# Reading a Minibinder Against a Bacterial Malectin Domain

Let's begin with a tyrosine. It stands on a strand of the target, with a second tyrosine on a nearby loop, and between them they offer something many protein surfaces lack: broad aromatic faces edged with polar groups. Around them lie arginines, acids and a polar loop. The target is a malectin domain-containing protein from bacteria, and malectin domains are best known for binding carbohydrates.

Our binder is a 66-residue minibinder. Every structure and every ranking here comes from computation, and no experiment stands behind any of them.

Target sequence: MKRNFFFTALVTTTVLLVLSSPAFAGSLDVRVNAGASAPYTDKAGNTWQADKAYTKGNGFGFVGGDTVDRGSDVKIEGTADPRIYQTEHYAMDSFVAEVPNGTYTVRLHFAETYEDITFDGPRVFDVKIQGAEAVKDLDIAKAAGALKKAFVQETKGVQVSDGLLKIQFVSKQQNPAINGVEIVSE

Starting binder sequence: MELTPQDEADLAEIRRLRALLQAAKASGDNSKAQQERRYPLPHRIEQIKFKIRLSREAAGLPEIPD

The predicted pose of the binder on its target:
């Protein structure tokens, strides 16, 4: 005579509570569409602020340089949000953001949209974040593999201890150029 | 600072381009056409600075300060 054992398996579902960090309480993400005169909401729903010059107390901005808007008809490859790359800040010395102390991921958005770059010679510059070399000898078109193609440079673990995050652009050949800056709390 | 005749010509061109850029910015015209017109000027200035640096390096001369 065989006895049947029924084992009831209790499946314990571990629910990971997504602990909402105090969302955005003084640790806000900074997204700037470089060269833009108006804010832009990207396809992920993030708002990119318009370009402005940095002055102490105004939150963020560029030091030096100028802007260009190439227009909404310029095709940009490698992105769902071509608008970010259709505007540009160029010939700048730096970008500064006033952010709470902490650790940040910085994403720098580039596309080489200057069509005459092949006649004028390469654009080559360094990028330093908090004084450390983030990119050496950046040629945007080479890094992206084409003109009018998005290239994103990401630096994690960026420390802020004096309330300022500083991004420096150092010309090697030609002037620097950038299309977008993201500074995101880790 | 010892300047070659080519250095003097190139520095004069940089001064000319800087004056054009300053005048364009002072005009207050921020139209797309003006943005596109002034865009090459800093680019051209840096190109000439790079040319000076390469030619002086090849001649064994010190760099010209900014």
């Amino acid at each position: 005579m065989k006895r049947n054992f029924f084992f009831t398996a209790l499946v314990t579902t571990t629910v990971l509570l997504v602990l909402s960090s105090p969302a955005f309480a003084g640790s806000l993400d900074v997204r700037v569409n470089a060269g833009a005169s108006a804010p832009y909401t990207d396809k992920a729903g993030n708002t990119w602020q318009a370009d402005k010059a940095y002055t102490k107390g105004n939150g963020f901005g560029f030091v030096g340089g100028d802007t260009v808007d190439r227009g909404s008809d310029v095709k940009i490859e490698g992105t769902a949000d071509p608008r970010i790359y259709q505007t540009e800040h160029y010939a700048m010395d730096s970008f500064v953001a006033e952010v709470p102390n902490g650790t940040y991921t910085v994403r720098l958005h580039f596309a080489e949209t200057y069509e005459d770059i092949t006649f004028d010679g390469p654009r080559v510059f360094d990028v330093k974040i908090q004084g450390a070399e983030a990119v050496k000898d950046l040629d945007i078109a080479k890094a992206a593999g084409a003109l009018k193609k998005a290239f994103v440079q990401e630096t994690k673990g960026v420390q802020v201890s004096d309330g300022l995050l500083k991004i420096q652009f150092v010309s090697k050949q030609q002037n620097p150029a950038i299309n977008g800056v993201e500074i995101v709390s880790e | 600072m010892e300047l070659t005749p080519q250095d003097e010509a190139d520095l004069a061109e940089i001064r000319r381009l800087r004056a054009l850029l300053q005048a364009a910015k002072a005009s207050g015209d921020n139209s797309k056409a003006q943005q596109e017109r002034r865009y090459p000027l800093p680019h051209r200035i840096e190109q000439i600075k790079f040319k000076i640096r390469l030619s002086r390096e090849a001649a064994g001369l010190p760099e010209i300060p900014d």

Those two tyrosines are the target's Y90 and Y114. The binder meets them with its second helix, where its own Y39 packs on V68, R70, E88, Y90 and Y114. Toward one end of that helix, K32, Q35, E36 and R38 face the target's D66 to R70 stretch. Toward the other, H43, E46, Q47, F50 and R53 face D120 and the segment from K172 to N175. We change the binder, predict again, and compare with the parent sequence, meaning the best design so far.

## 1. K25L + E36P + P40D

Three replacements come together. K25, in the binder's first helix, packs on the target's D66. E36, in the second helix, forms a salt bridge with R70. P40, one turn further along, only grazes Y114.

The triple is predicted to bind far more weakly, so the parent sequence stays. The model no longer places the binder with confidence, which leaves no new contacts to read. Two of the replacements erase a charge that faced an opposite charge on the target, and that may contribute, but the three can't be separated.

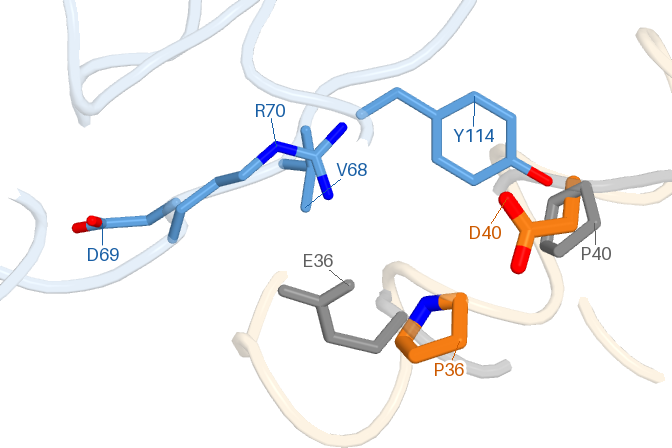
E36P and P40D, with the old side chains in gray, the new ones in orange and the target's V68, D69, R70 and Y114 in blue. In every panel, a dashed line is a polar contact in that particular model; the text counts only contacts that most of the models share.

## 2. K32E + Y39E + F50M

Now consider the middle of the helix. K32 hydrogen-bonds to the backbone of the target's R70. Y39 packs among V68, R70, E88, Y90 and Y114, and hydrogen-bonds to R70, E88 and R123. F50 packs on Q173. The replacements are glutamate, glutamate and methionine.

By the score this version is greatly inferior, and the parent sequence is kept. Again there is no reliable placement to inspect. A likely factor is the loss of Y39's aromatic ring from the tyrosine-lined site, though the other two changes share the blame.

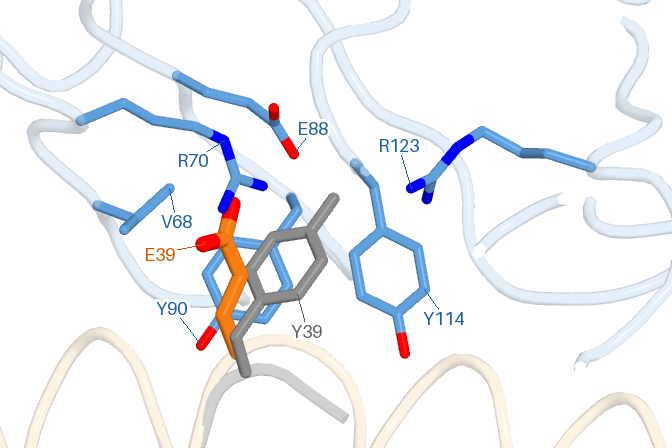
Y39E, shown with the target's V68, R70, E88, Y90, Y114 and R123.

## 3. R38V + Q47L + F50N

R38 makes a salt bridge with the target's D66. Q47 hydrogen-bonds to the backbone of D120 and packs on D120 and Q174. F50 is the phenylalanine on Q173. Here two polar side chains become greasy and one greasy side chain becomes polar.

What would you expect? The prediction is a large loss in binding, and the parent sequence carries on. The pose is too uncertain to give contacts. Valine has no charge to offer D66 and leucine cannot hydrogen-bond through its side chain, so lost polar pairing is a reasonable inference for the group.

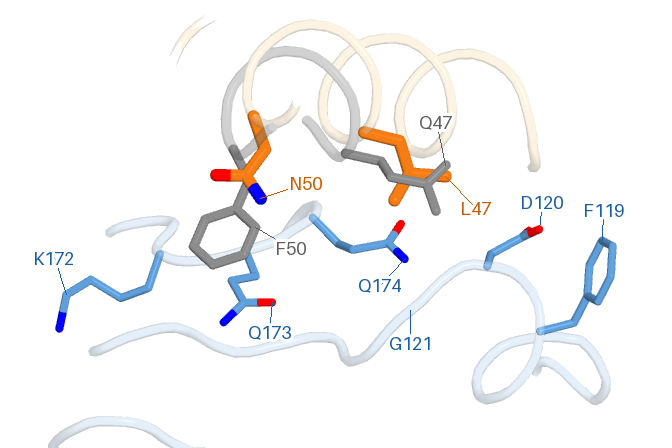
Q47L and F50N, with the target's F119, D120, G121, K172, Q173 and Q174.

## 4. K25P

This one is a single replacement, so whatever happens belongs to it. K25 sits in the first helix, away from the main contact surface, and packs on the target's D66.

K25P is expected to hurt, though the drop is not among the largest, and the parent sequence remains. P25 holds no steady contact with the target. Proline carries no side-chain charge, so the simplest inference is that a favorable neighbor for acidic D66 has gone.

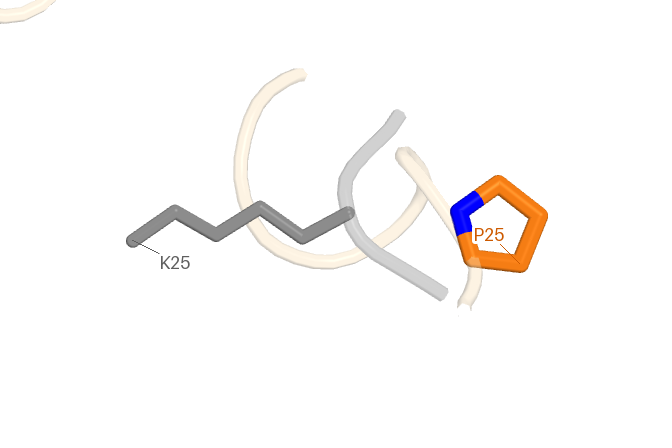
K25P, where no target residue lies close enough to be drawn.

## 5. P42G

Another single replacement. P42 lies in the second helix, just past Y39, and packs on the target's Y90 and A91. Glycine removes the side chain altogether.

The score puts P42G far below the parent sequence, which therefore stands. The model loses confidence in how the two proteins fit. Since glycine has no side chain to lay against Y90, the missing contact surface probably matters here.

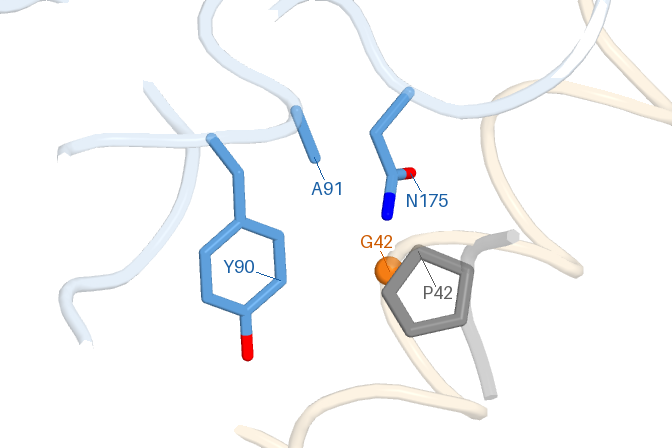
P42G, with the target's Y90, A91 and N175.

## 6. K32Q + P40V

K32 returns, still hydrogen-bonding to the backbone of the target's R70, and this time becomes glutamine: neutral, but able to hydrogen-bond. P40, with its faint touch on Y114, becomes valine.

The pair is predicted to bind much more weakly, so neither replacement goes forward. With no dependable pose, the contacts don't tell us why. Lysine's lost positive charge is one candidate, but valine arrived at the same time.

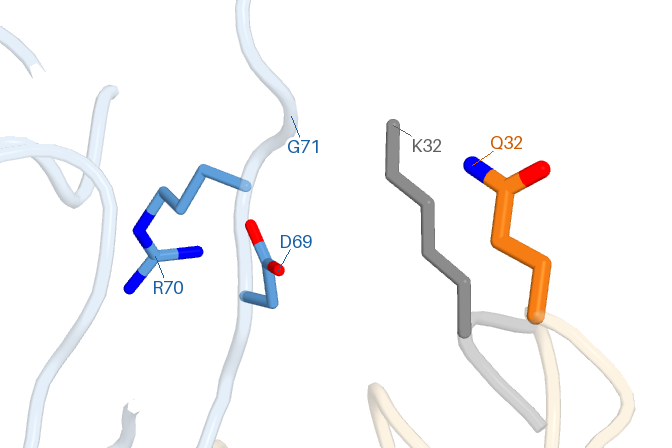
K32Q, with the target's D69, R70 and G71.

## 7. Q47N

This is a trim: asparagine has the same amide group as glutamine on a shorter side chain. Q47 hydrogen-bonds to the backbone of the target's D120 and packs on D120 and Q174.

Q47N is predicted to bind more tightly, and it becomes part of the parent sequence. N47 keeps the hydrogen bond to D120's backbone but gives up the packing, and P42 loses its contact with A91. On paper that is fewer contacts, so they don't explain the gain. We can say only that the shorter amide suffices for the bond that remains.

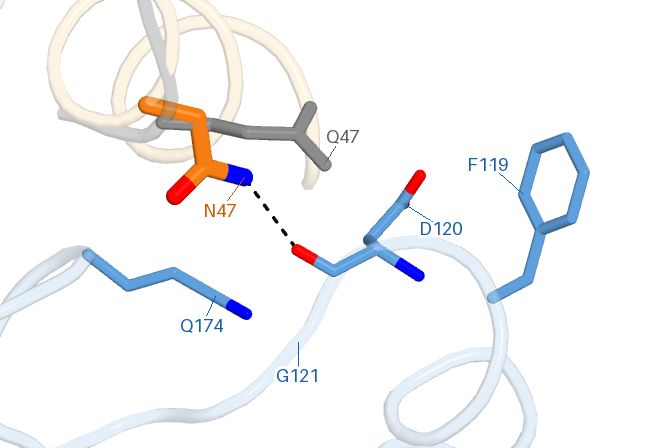
Q47N, with the target's F119, D120, G121 and Q174.

## 8. K32R + E36D + E46R

In the new parent sequence K32 packs on R70, E36 holds its salt bridge with R70, and E46 packs on Q174. The replacements keep the charge at 32, keep it on a shorter side chain at 36, and reverse it at 46.

The trio is far inferior by the score, and the parent sequence is unchanged. R32 makes only glancing contact with D69, R70 and G71. D36 finds no steady partner, while R46 packs on S171 and Q174. N47 also loses its bond to D120. Aspartate may simply be too short to keep the salt bridge, but that can't be singled out as the cause.

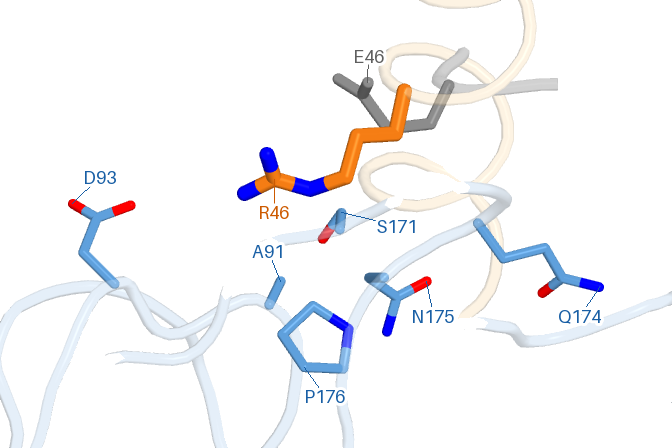
E46R, with the target's A91, D93, S171, Q174, N175 and P176.

## 9. Y39I + F50Y

Y39 still sits among V68, R70, E88, Y90 and Y114, with hydrogen bonds to R70, E88 and R123. Isoleucine keeps the grease and drops both ring and hydroxyl. F50, on Q173, keeps its ring and gains a hydroxyl.

A large drop is predicted, and the parent sequence holds. No trustworthy pose emerges. Isoleucine can neither stack as an aromatic nor hydrogen-bond through its side chain, a plausible part of the loss, though F50Y is not cleared.

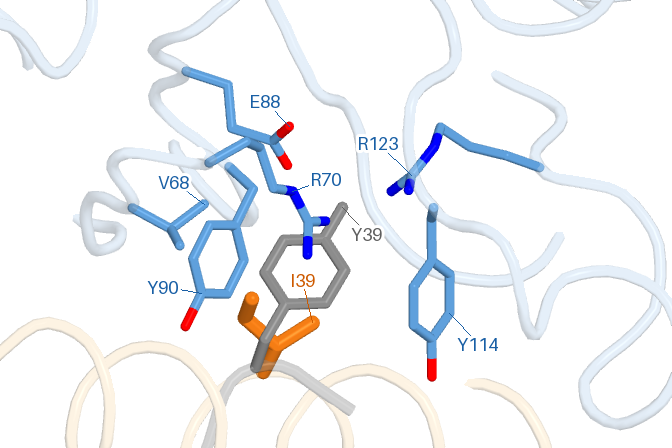
Y39I, with the target's V68, R70, E88, Y90, Y114 and R123.

## 10. R38Y + Y39L

Here a tyrosine appears at 38 as one vanishes from 39. R38 has its salt bridge with the target's D66, and Y39 has the packing and hydrogen bonds we have just seen.

The swap is expected to hurt badly, so the parent sequence stays. The model can't settle on a placement. A ring one position along evidently doesn't make up for the pair of changes, and the charge facing D66 is gone too. Which loss weighs more is open.

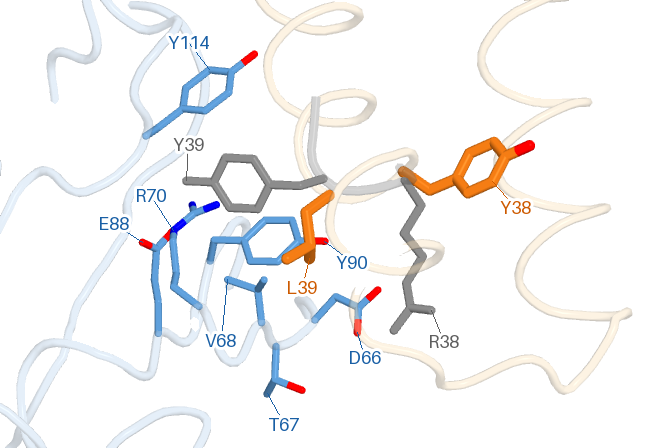
R38Y and Y39L, with the target's D66, T67, V68, R70, E88, Y90 and Y114.

## 11. P42S + H43Q + E46Q

All three lie on the stretch facing the polar loop. P42 packs on Y90. H43 packs on Q174 and N175, and hydrogen-bonds to N175 through both side chain and backbone. E46 packs on Q174. The replacements are small or neutral, and all are polar.

Together they are superior by the score, and all three join the parent sequence. S42 still packs on Y90 and adds a hydrogen bond to N175. Q43 bonds to Y114, packs on Y114 and Q174, and uses its backbone to bond to Q174. Q46 packs on Q174 and N175 and bonds to N175. There are costs: E36 loses its salt bridge, K32 its packing on R70, and Y39 its bond to E88. Uncharged polar side chains seem to suit this polar loop, but the credit is shared.

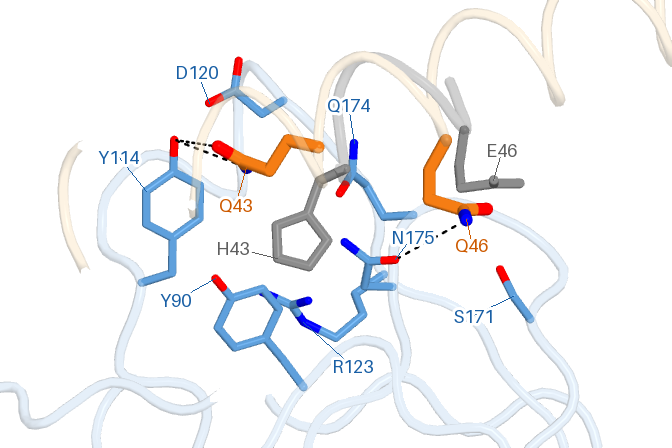
H43Q and E46Q, with the target's Y90, Y114, D120, R123, S171, Q174 and N175.

## 12. K32W + R38H + R53A

K32 now hydrogen-bonds to the backbone of D69. R38 packs on D66 and pairs with its charge. R53, far down the helix, bonds to the backbone of K172. Tryptophan, histidine and alanine replace them.

The result is predicted to bind more weakly, and the parent sequence survives. W32 does find partners, packing on V68, R70 and Y114. H38 and A53 hold no steady contact. The lost salt bridge and hydrogen bond may outweigh the new aromatic packing, but the trial can't divide the effect.

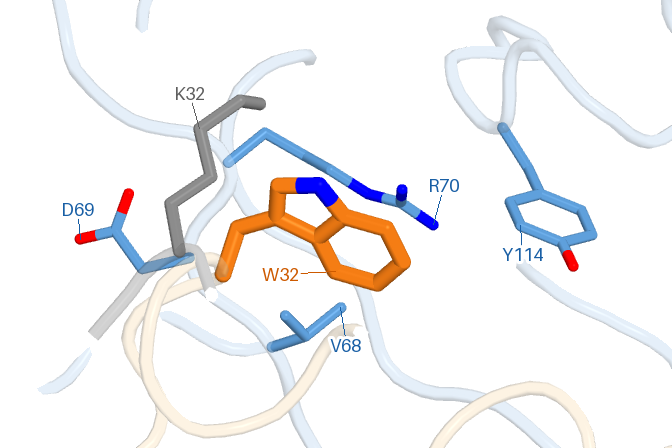
K32W, with the target's V68, D69, R70 and Y114.

## 13. Q35K + Y39K

Q35 packs on V68 and hydrogen-bonds to the backbone of D69. Y39 packs on V68, R70, Y90 and Y114, and bonds to R70 and R123. Both become lysine.

By the score this is a steep fall, and neither lysine is retained. The predicted complex is again too uncertain to describe. Lysine has no aromatic ring to set against Y90 and Y114, which is probably part of the trouble.

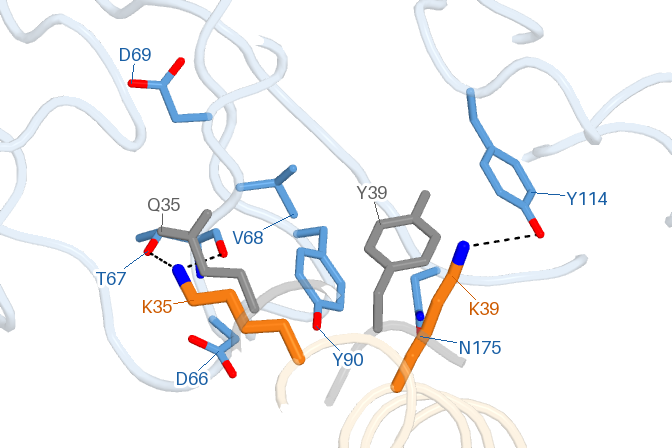
Q35K and Y39K, with the target's D66, T67, V68, D69, Y90, Y114 and N175.

## 14. R37Y + S42A + N47Q

R37 has no steady target contact. S42 packs on Y90 and bonds to N175. N47 bonds to Q174. The last replacement restores the starting residue at 47.

This trio is predicted to bind more weakly, so the parent sequence is kept. The binder shifts on the target. Y37 remains without a partner, A42 merely brushes Y90, A91 and N175, and Q47 loses its steady contact. Y39 also drops its bonds to R70 and R123. Alanine cannot hydrogen-bond through its side chain, which fits the loss at N175, though not necessarily the whole result.

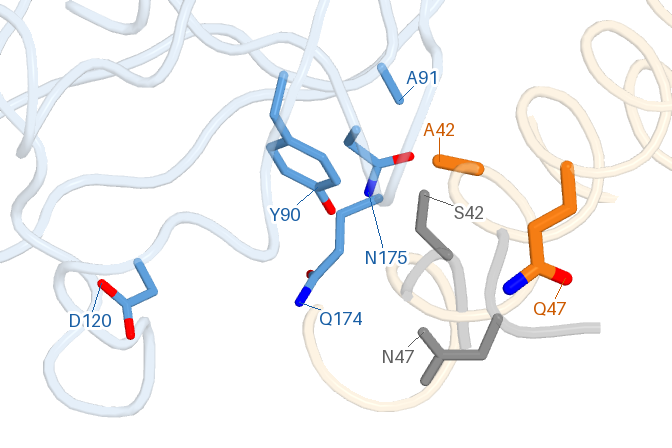
S42A and N47Q, with the target's Y90, A91, D120, Q174 and N175.

## 15. F50L

F50 gets a trial of its own. It packs on Q173 near the far end of the interface, and leucine keeps it hydrophobic without the ring.

F50L is expected to hurt, and by a wide margin, leaving the parent sequence as it was. L50 packs on K172 instead. Elsewhere, Q35 loses both V68 and D69, and Y39 loses its bond to R70. The smaller, non-aromatic side chain appears to be a poor substitute here.

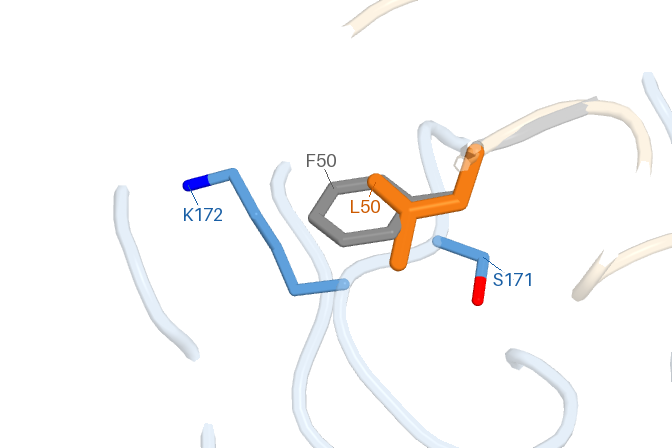
F50L, with the target's S171 and K172.

## 16. P40V + D66A

The valine at 40 comes back, now in a different parent sequence. P40 has no steady contact there. The binder's own D66, its last residue, touches nothing on the target either.

The pair is predicted to bind more tightly, and both replacements are adopted. V40 lightly touches Y114, and A66 remains free of contacts. K32 regains its bond to R70's backbone and its packing there, while Y39 regains E88. Q43 loses its bond to Y114. Such light direct contact doesn't fully explain the gain, and the two replacements can't be told apart.

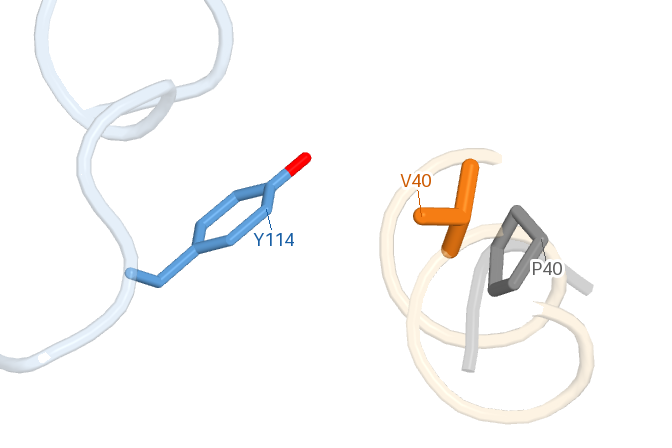
P40V, with the target's Y114.

## What this target wants from a binder

The last parent sequence is the best design overall, and it is predicted to bind far better than the start.

Final binder sequence: MELTPQDEADLAEIRRLRALLQAAKASGDNSKAQQERRYVLSQRIQNIKFKIRLSREAAGLPEIPA

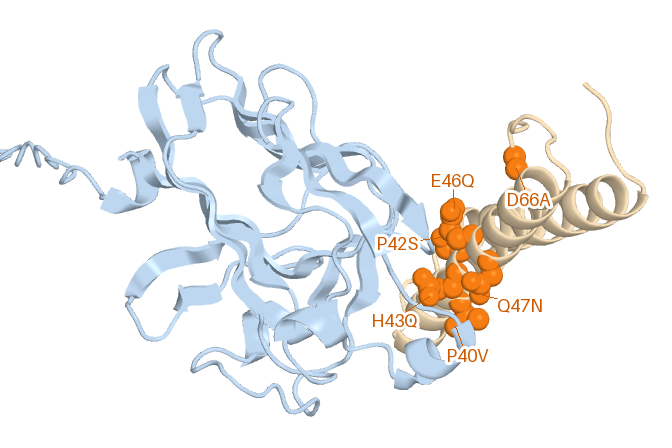
The whole final complex, with the target in pale blue, the binder in pale orange and the side chains that differ from the start as orange spheres.

The predictions favor a helix centered on an aromatic residue at 39, set among V68, R70, Y90 and Y114. Glutamate, isoleucine, leucine and lysine all fail there, though always with a companion change. At 50 they favor phenylalanine: leucine alone costs a great deal, while methionine, asparagine and tyrosine fail only in company.

Near the target's D66, a positive charge at 38 looks worth keeping, since valine, tyrosine and histidine all appear in losing combinations. Lysine at 32 likewise outlasts every combination that replaces it. E36's salt bridge seems dispensable, because the final design does without it.

Along the polar loop, the predictions favor short or neutral polar side chains: serine at 42, glutamine at 43 and 46, asparagine at 47. Only the asparagine was shown to help by itself. Glycine at 42 is best avoided, and arginine at 46 is suspect. Q35 and R53, which bond to the target's backbone, are best left alone, although neither was tested in isolation. Valine at 40 deserves caution: it lost beside K32Q and won beside D66A, so its value may depend on its surroundings.